Scientist: The target is the beta sliding clamp from Verrucomicrobiota: MQCEIVRTSFLEALNLAQSVVGSRTTLPILNNVLLDADPSGKLSLFASDLQTTLQLRIDAEVKEAGRTTLPARRLFAIAKEVAAKELTLTTNEKEESTLIGGRSSFRLFGMPANDYPTPPALSDSPSFCIPESVFVRLLRRTAYAMSNDEMRYVLHGELICWKGARLTVVATDGKRLALMESPVSEEAEEEIQGVVPARSITELLRILSEEEEKKVAIWLESNRLLLQSERIVFSSKLVDGKYPNYRAAIPQEGSEKIYIPRETFLSALRRVSIVAGEKLVPVRLHFQKDELELLCSSAEIGEAKETVPIRYGGEQIRAAFNVVYLMEPLRESSADEIALQLREASGPCVFKDEEAFLYVVMPMRNA

The starting binder is: NLFVYFIIYYIEMIIGANLSLEEMKEELRERLEQFRKHGYKLTPEDAEELREMLKEITSDDEEIEEFIEVFKEYVNQ

This is the structural model for those sequences.
Amino acid sequence: MQCEIVRTSFLEALNLAQSVVGSRTTLPILNNVLLDADPSGKLSLFASDLQTTLQLRIDAEVKEAGRTTLPARRLFAIAKEVAAKELTLTTNEKEESTLIGGRSSFRLFGMPANDYPTPPALSDSPSFCIPESVFVRLLRRTAYAMSNDEMRYVLHGELICWKGARLTVVATDGKRLALMESPVSEEAEEEIQGVVPARSITELLRILSEEEEKKVAIWLESNRLLLQSERIVFSSKLVDGKYPNYRAAIPQEGSEKIYIPRETFLSALRRVSIVAGEKLVPVRLHFQKDELELLCSSAEIGEAKETVPIRYGGEQIRAAFNVVYLMEPLRESSADEIALQLREASGPCVFKDEEAFLYVVMPMRNA
Amino acid sequence: NLFVYFIIYYIEMIIGANLSLEEMKEELRERLEQFRKHGYKLTPEDAEELREMLKEITSDDEEIEEFIEVFKEYVNQ
Repeated sequence: MQCEIVRTSFLEALNLAQSVVGSRTTLPILNNVLLDADPSGKLSLFASDLQTTLQLRIDAEVKEAGRTTLPARRLFAIAKEVAAKELTLTTNEKEESTLIGGRSSFRLFGMPANDYPTPPALSDSPSFCIPESVFVRLLRRTAYAMSNDEMRYVLHGELICWKGARLTVVATDGKRLALMESPVSEEAEEEIQGVVPARSITELLRILSEEEEKKVAIWLESNRLLLQSERIVFSSKLVDGKYPNYRAAIPQEGSEKIYIPRETFLSALRRVSIVAGEKLVPVRLHFQKDELELLCSSAEIGEAKETVPIRYGGEQIRAAFNVVYLMEPLRESSADEIALQLREASGPCVFKDEEAFLYVVMPMRNA
Repeated sequence: NLFVYFIIYYIEMIIGANLSLEEMKEELRERLEQFRKHGYKLTPEDAEELREMLKEITSDDEEIEEFIEVFKEYVNQ
């Protein structure tokens, strides 16, 4: 294998690939990235941790086609530090590579490409297509609600549900629920769903752009998800297990809506929570005509109070919440105003905005 | 049923509050009554799911069965 590549392109590709390479593998070759120089003038990088895979392609001047694997993190560090515009990569039959950039020369010991996991094959027909920006929004608006409890492993991920011509993304930790929907290009013959692991969600949010309007193709299969864009192919195994019936947790009632300016509410929550100390304490909300009062206190720091103007004409309501569970959906929303539905201090609170987003949060007891 | 997870969350808060057993049961009834008012329907299967999840948060079998008895007042309501 012999090719010449632009350093900055290689660096960018290695940065994404090394993230998939995990830091605690028992198979030494999985610390490496698969490199494949194609006669068409492309260098493919492929990384796998056996659960999540990423394939990228960059432009290259290919003098001799071939494949090898090289240590991903070391290769990234070299590409970062070398002061040349272009790099030359040459590999012999012993899987020894020479990487040259300007005055710098590195000899690297690799492993055979044939011992590396095979990149996934894509069928001709994806399940559906969706704008990359929209798919990122679906994930970002819900990802914070995933469980971190590894004992409840099916909640350590996001449910992706394809039903009709709609895609629904759901996350919950059993204390709150975040859900967002979007239309997709194809109608499902039957409902198909799967849980994408939290690690794969994290990698997707690193790789994909909320500013990219081009569509991605998605294969939602029984045991894996694949995603293809112009530059990447991503795959993830799905979590084995049954996701809880989240629809049962969505209140059926239509209580009077409370309209709250999003940025004002988020900023007020951030300020009053300063006094929470090391131990998480509730924020107390008092809803009254056109005014919301926030109170937070701790024994070690003190008390904070703030009022927010709102649109509300109903009965007074007092409820207490984990402040983080309020701030997270507000932080990820772009709406000017949110709609909140809360009937009583011990019942569910529902957040909605002008997008197809739904959030259910349970209040704390001492309201 | 995700709804059972919300009940577990509330029971964890109740247990941490140093209440008498009768006070804990009354607070659980109050929460379950709100769920009934919102149209949630509870099944015998939900009670069994709750029992299994309660074993994760307390080792007091008597306490578990007392919470299950309260929960069963709302099954098929």

All structures and binding effects here are computed and would need experimental confirmation.

Statement: A17Y with R31H in the binder is predicted to impair recognition of the target. True?

Colleague: True, the prediction is weaker. Binder position 17, in a loop, still touches target R365. In helix 2, H31 keeps arginine's hydrogen bond to the target's S346 backbone but loses the packing there, and binder Y10 loses R365. Either substitution could be responsible.

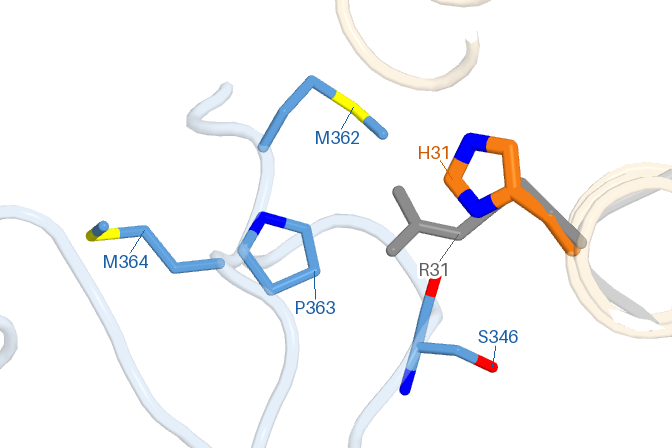
R31H near target S346 and P363, with the old side chain gray, the new one orange and target residues blue. In every panel, a dashed line is a polar contact in that particular model; a bond that most other predictions lack is treated as absent in the text.

Scientist: Is the H38Y variant predicted to bind weaker than the parent sequence, or stronger?

Colleague: Probably neither; the predictions are roughly equal. In helix 2, histidine rests against target R343 and P348. Tyrosine keeps these, reaches G347 and adds backbone hydrogen bonds with Q252 and R343, without evident benefit. The parent sequence stays.

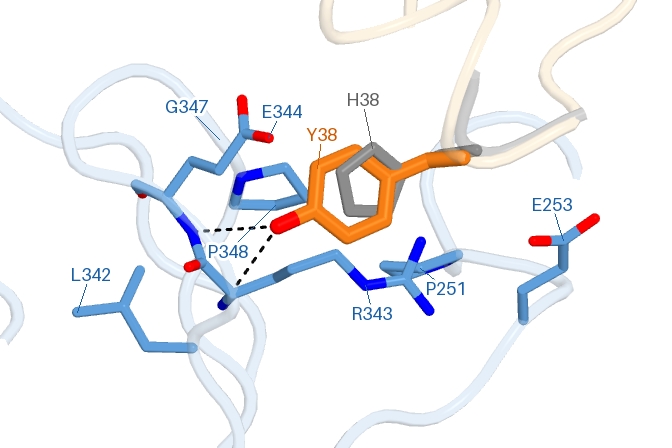
H38Y with target R343, G347 and P348.

Scientist: Is the variant with N1S and F35Y expected to bind more tightly or more loosely?

Colleague: More tightly, by prediction, so both carry forward. Either residue at the binder's N-terminus only grazes the target. In helix 2, Y35 keeps phenylalanine's contact with target M362 but loses P348. The contacts don't explain the gain, and neither substitution can take sole credit.

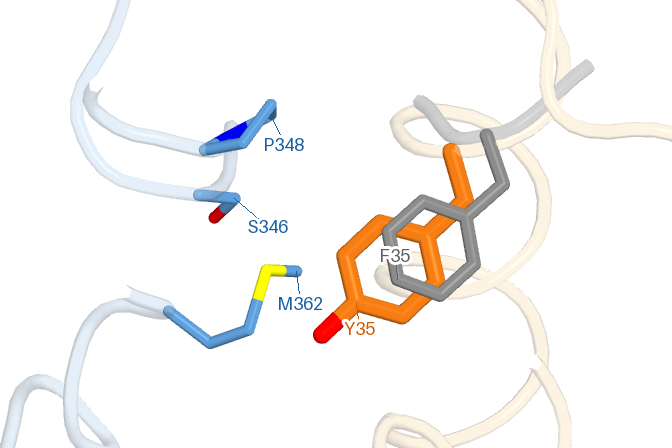
F35Y with target S346, P348 and M362.

Scientist: Summarise the computed binding consequence of G39Y.

Colleague: Reduced predicted binding. This loop glycine hardly meets the target, whereas tyrosine lies against target A249, I250, P251 and P348 and hydrogen-bonds to the A249 backbone. But binder Y40 loses its own packing and hydrogen bond with A249, so the new ring seems to displace a useful neighbour.

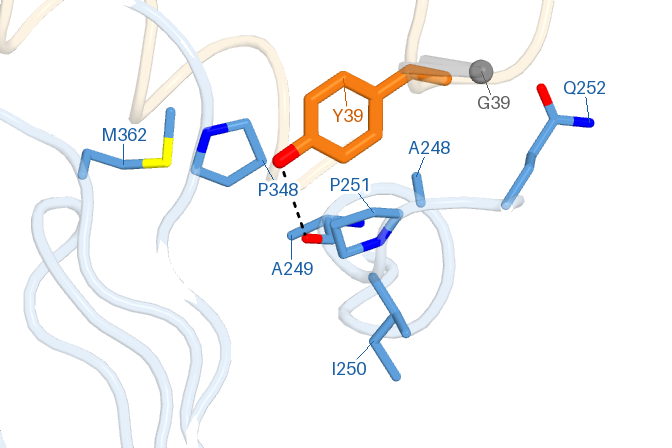
G39Y with target A249, I250, P251 and P348.

Scientist: Statement: L2E with E27I is expected to impair recognition. True?

Colleague: True, and the predicted loss is large. In helix 1, L2 nestles among target T172, P244, Y246 and A249, while E27 in helix 2 forms a salt bridge with target R365. The variant cannot be placed reliably. Putting charge in a largely nonpolar pocket and removing a salt bridge could each contribute.

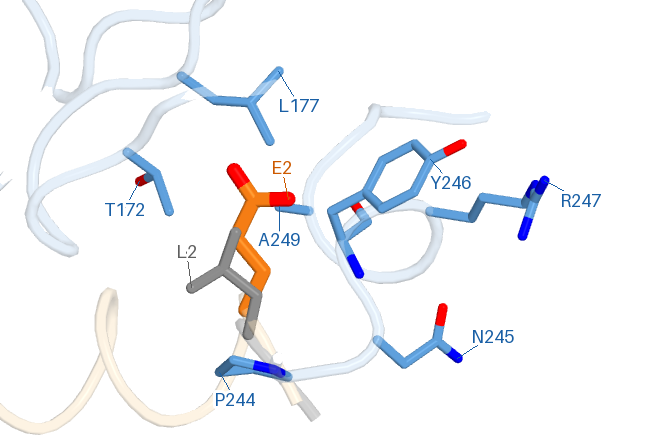
L2E, laid onto the parent sequence's pose, with target T172, P244, Y246 and A249.

Scientist: Is E27P with R31M predicted to bind weaker or stronger?

Colleague: Much weaker, as modelled. P27 makes no lasting target contact, so the R365 salt bridge is gone. M31 merely brushes target S346 and lacks arginine's hydrogen bond to the P363 backbone. Binder M13 and A17 also lose R365. Proline may distort helix 2 too, but these effects cannot be separated.

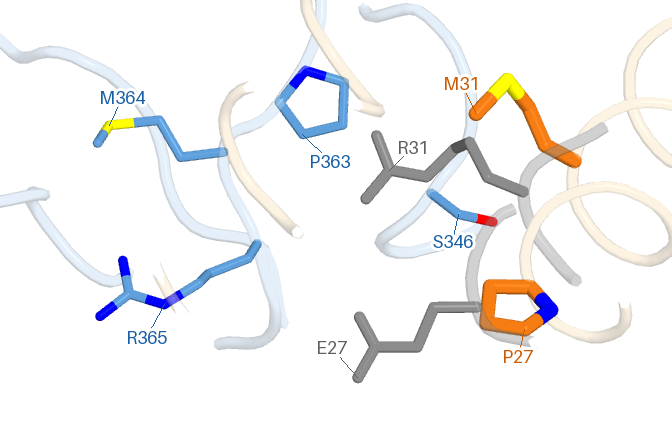
E27P and R31M with target S346, P363 and R365.

Scientist: Does Y5H make the modelled binding tighter or looser?

Colleague: Far looser, the predictions say. From helix 1, tyrosine spans target R152, L155, G174 and P244, while histidine retains only G174. The smaller, more polar ring probably cannot fill that patch.

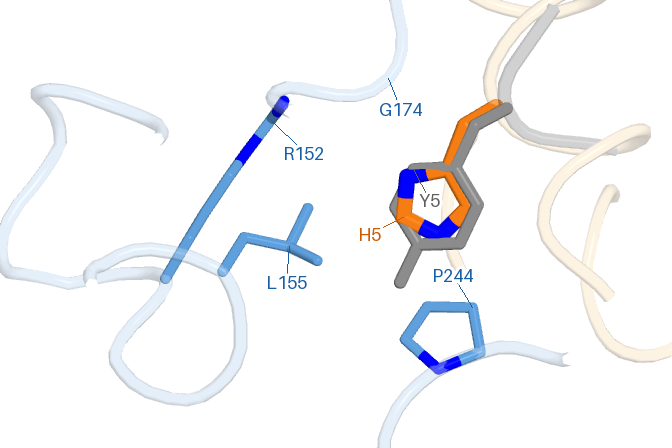
Y5H with target R152, L155, G174 and P244.

Scientist: Summarise the consequence of M13Q.

Colleague: Enhanced predicted binding, and this variant becomes the parent sequence. Glutamine in helix 1 preserves methionine's contacts with target M364 and R365 and adds a hydrogen bond to the R365 backbone. An amide of similar length plausibly suits that polar backbone better. Binder K37 and H38 also gain hydrogen bonds with target R343.

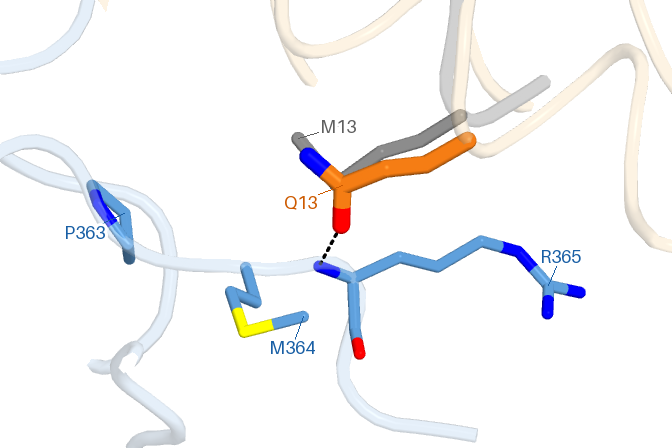
M13Q with target P363, M364 and R365.

Scientist: Statement: R31L would impair predicted recognition. True?

Colleague: True, the computed binding falls. Arginine lies against target S346, which leucine scarcely reaches, and binder Q34 loses S346 too. Arginine's reach may matter, consistent with the earlier histidine and methionine variants, though those carried other substitutions.

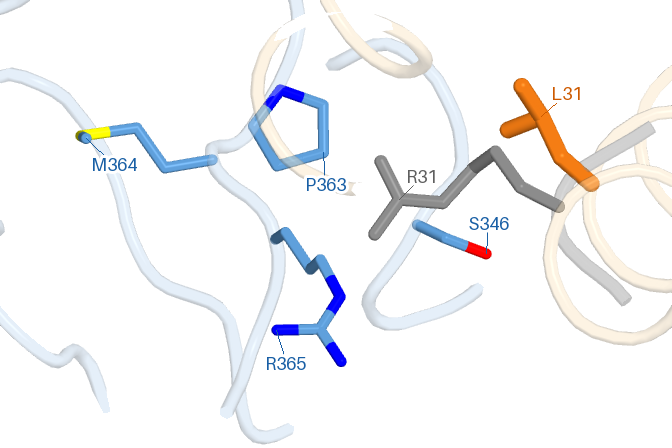
R31L with target S346, P363 and M364.

Scientist: Would Y40T be expected to bind weaker or stronger?

Colleague: Weaker, according to the predictions. The loop tyrosine covers target A248 through P251 plus P348, and hydrogen-bonds to the A249 backbone. Threonine holds on to none of these, presumably being too short. Binder L2 also loses some of its contacts.

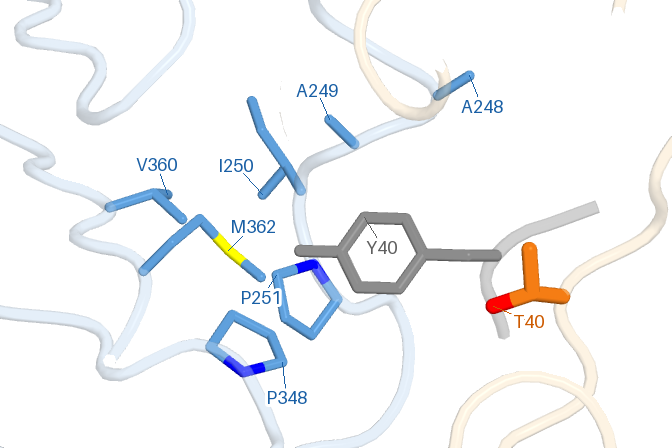
Y40T with target A248, A249, I250, P251 and P348.

Scientist: Is the A17W variant predicted to bind more tightly or more loosely?

Colleague: Much more loosely, by prediction. Alanine only skims target R365 in this parent sequence, and tryptophan presses against it, so the contacts don't explain the loss. Together with the A17Y variant, this suggests the loop tolerates large rings poorly.

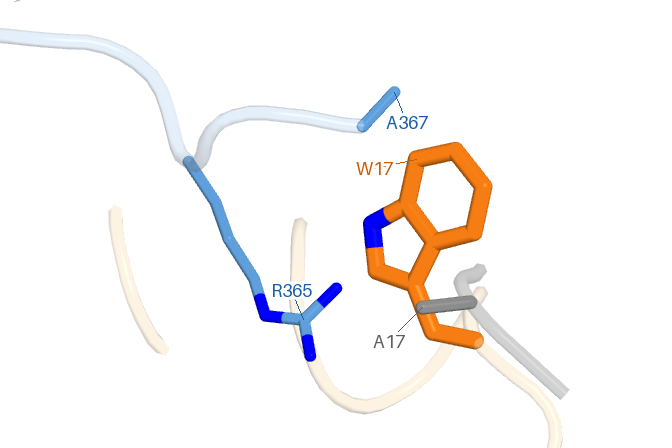
A17W with target R365 and A367.

Scientist: Summarise the consequence of H38A.

Colleague: Essentially unaltered predicted binding, so the parent sequence stays. Alanine keeps contact with target P348 but gives up histidine's hydrogen bonds with Q252, R343 and E344. Since tyrosine also made little difference, those bonds may be worth little more than the ones to water they replace.

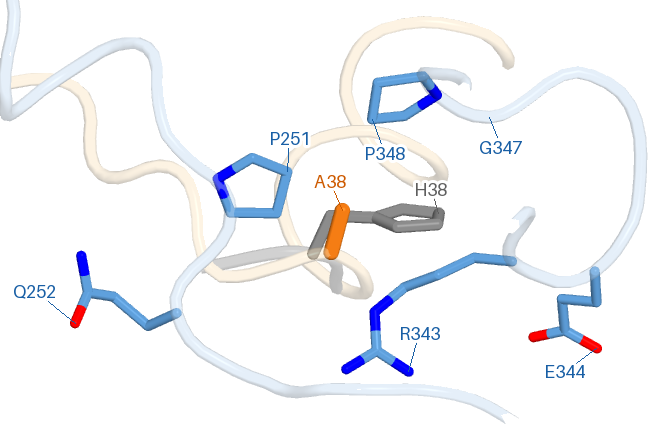
H38A with target Q252, R343, E344 and P348.

Scientist: Statement: Q34A is expected to impair recognition. True?

Colleague: Not true; recognition is predicted to improve, and the substitution is kept. In helix 2, glutamine touches target E344 and S346, and alanine only S346. Binder A17 regains R365 and Y40 gains M362, while H38 loses its hydrogen bonds to R343 and E344. A small, helix-favoring residue may let the binder settle better.

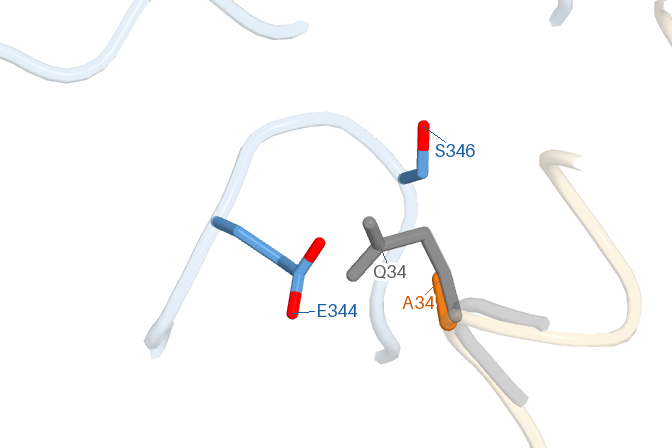
Q34A with target E344 and S346.

Scientist: Which design is best overall?

Colleague: That variant, combining N1S, M13Q, Q34A and F35Y. It is predicted to bind far better than the starting binder, with a confidently modelled interface.

Its sequence is: SLFVYFIIYYIEQIIGANLSLEEMKEELRERLEAYRKHGYKLTPEDAEELREMLKEITSDDEEIEEFIEVFKEYVNQ

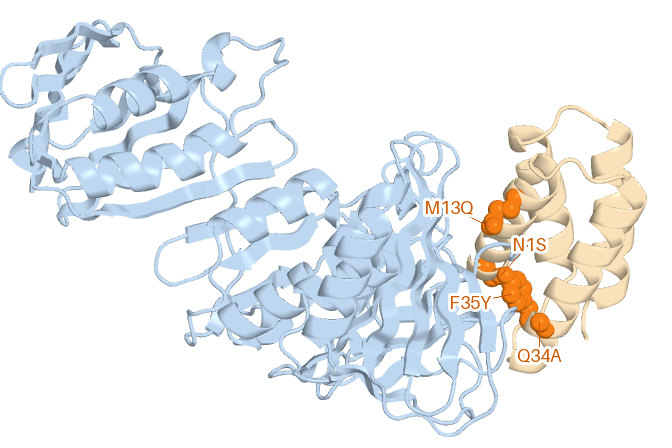
The final complex, with the target pale blue, the binder pale orange and side chains that differ from the start as orange spheres.

Scientist: What does this target want from a binder?

Colleague: The predictions favor large aromatics at binder positions 5 and 40, the former across target R152, L155, G174 and P244, the latter beside A249 and P251. Binder L2 occupies a largely nonpolar pocket, and F6, Y9 and Y35 meet target M362, though none of these was varied alone.

Around target R365, they favor a hydrogen-bonding glutamine at binder position 13 and, less certainly, the salt bridge from E27. Beside target S346, they favor the binder's long R31 and small A34, while position 38 is tolerant.

They disfavor bulky rings at binder positions 17 and 39 and shorter side chains at 5, 31 and 40. Charge at 2 and proline at 27 are suspect, though each appears only in a pair.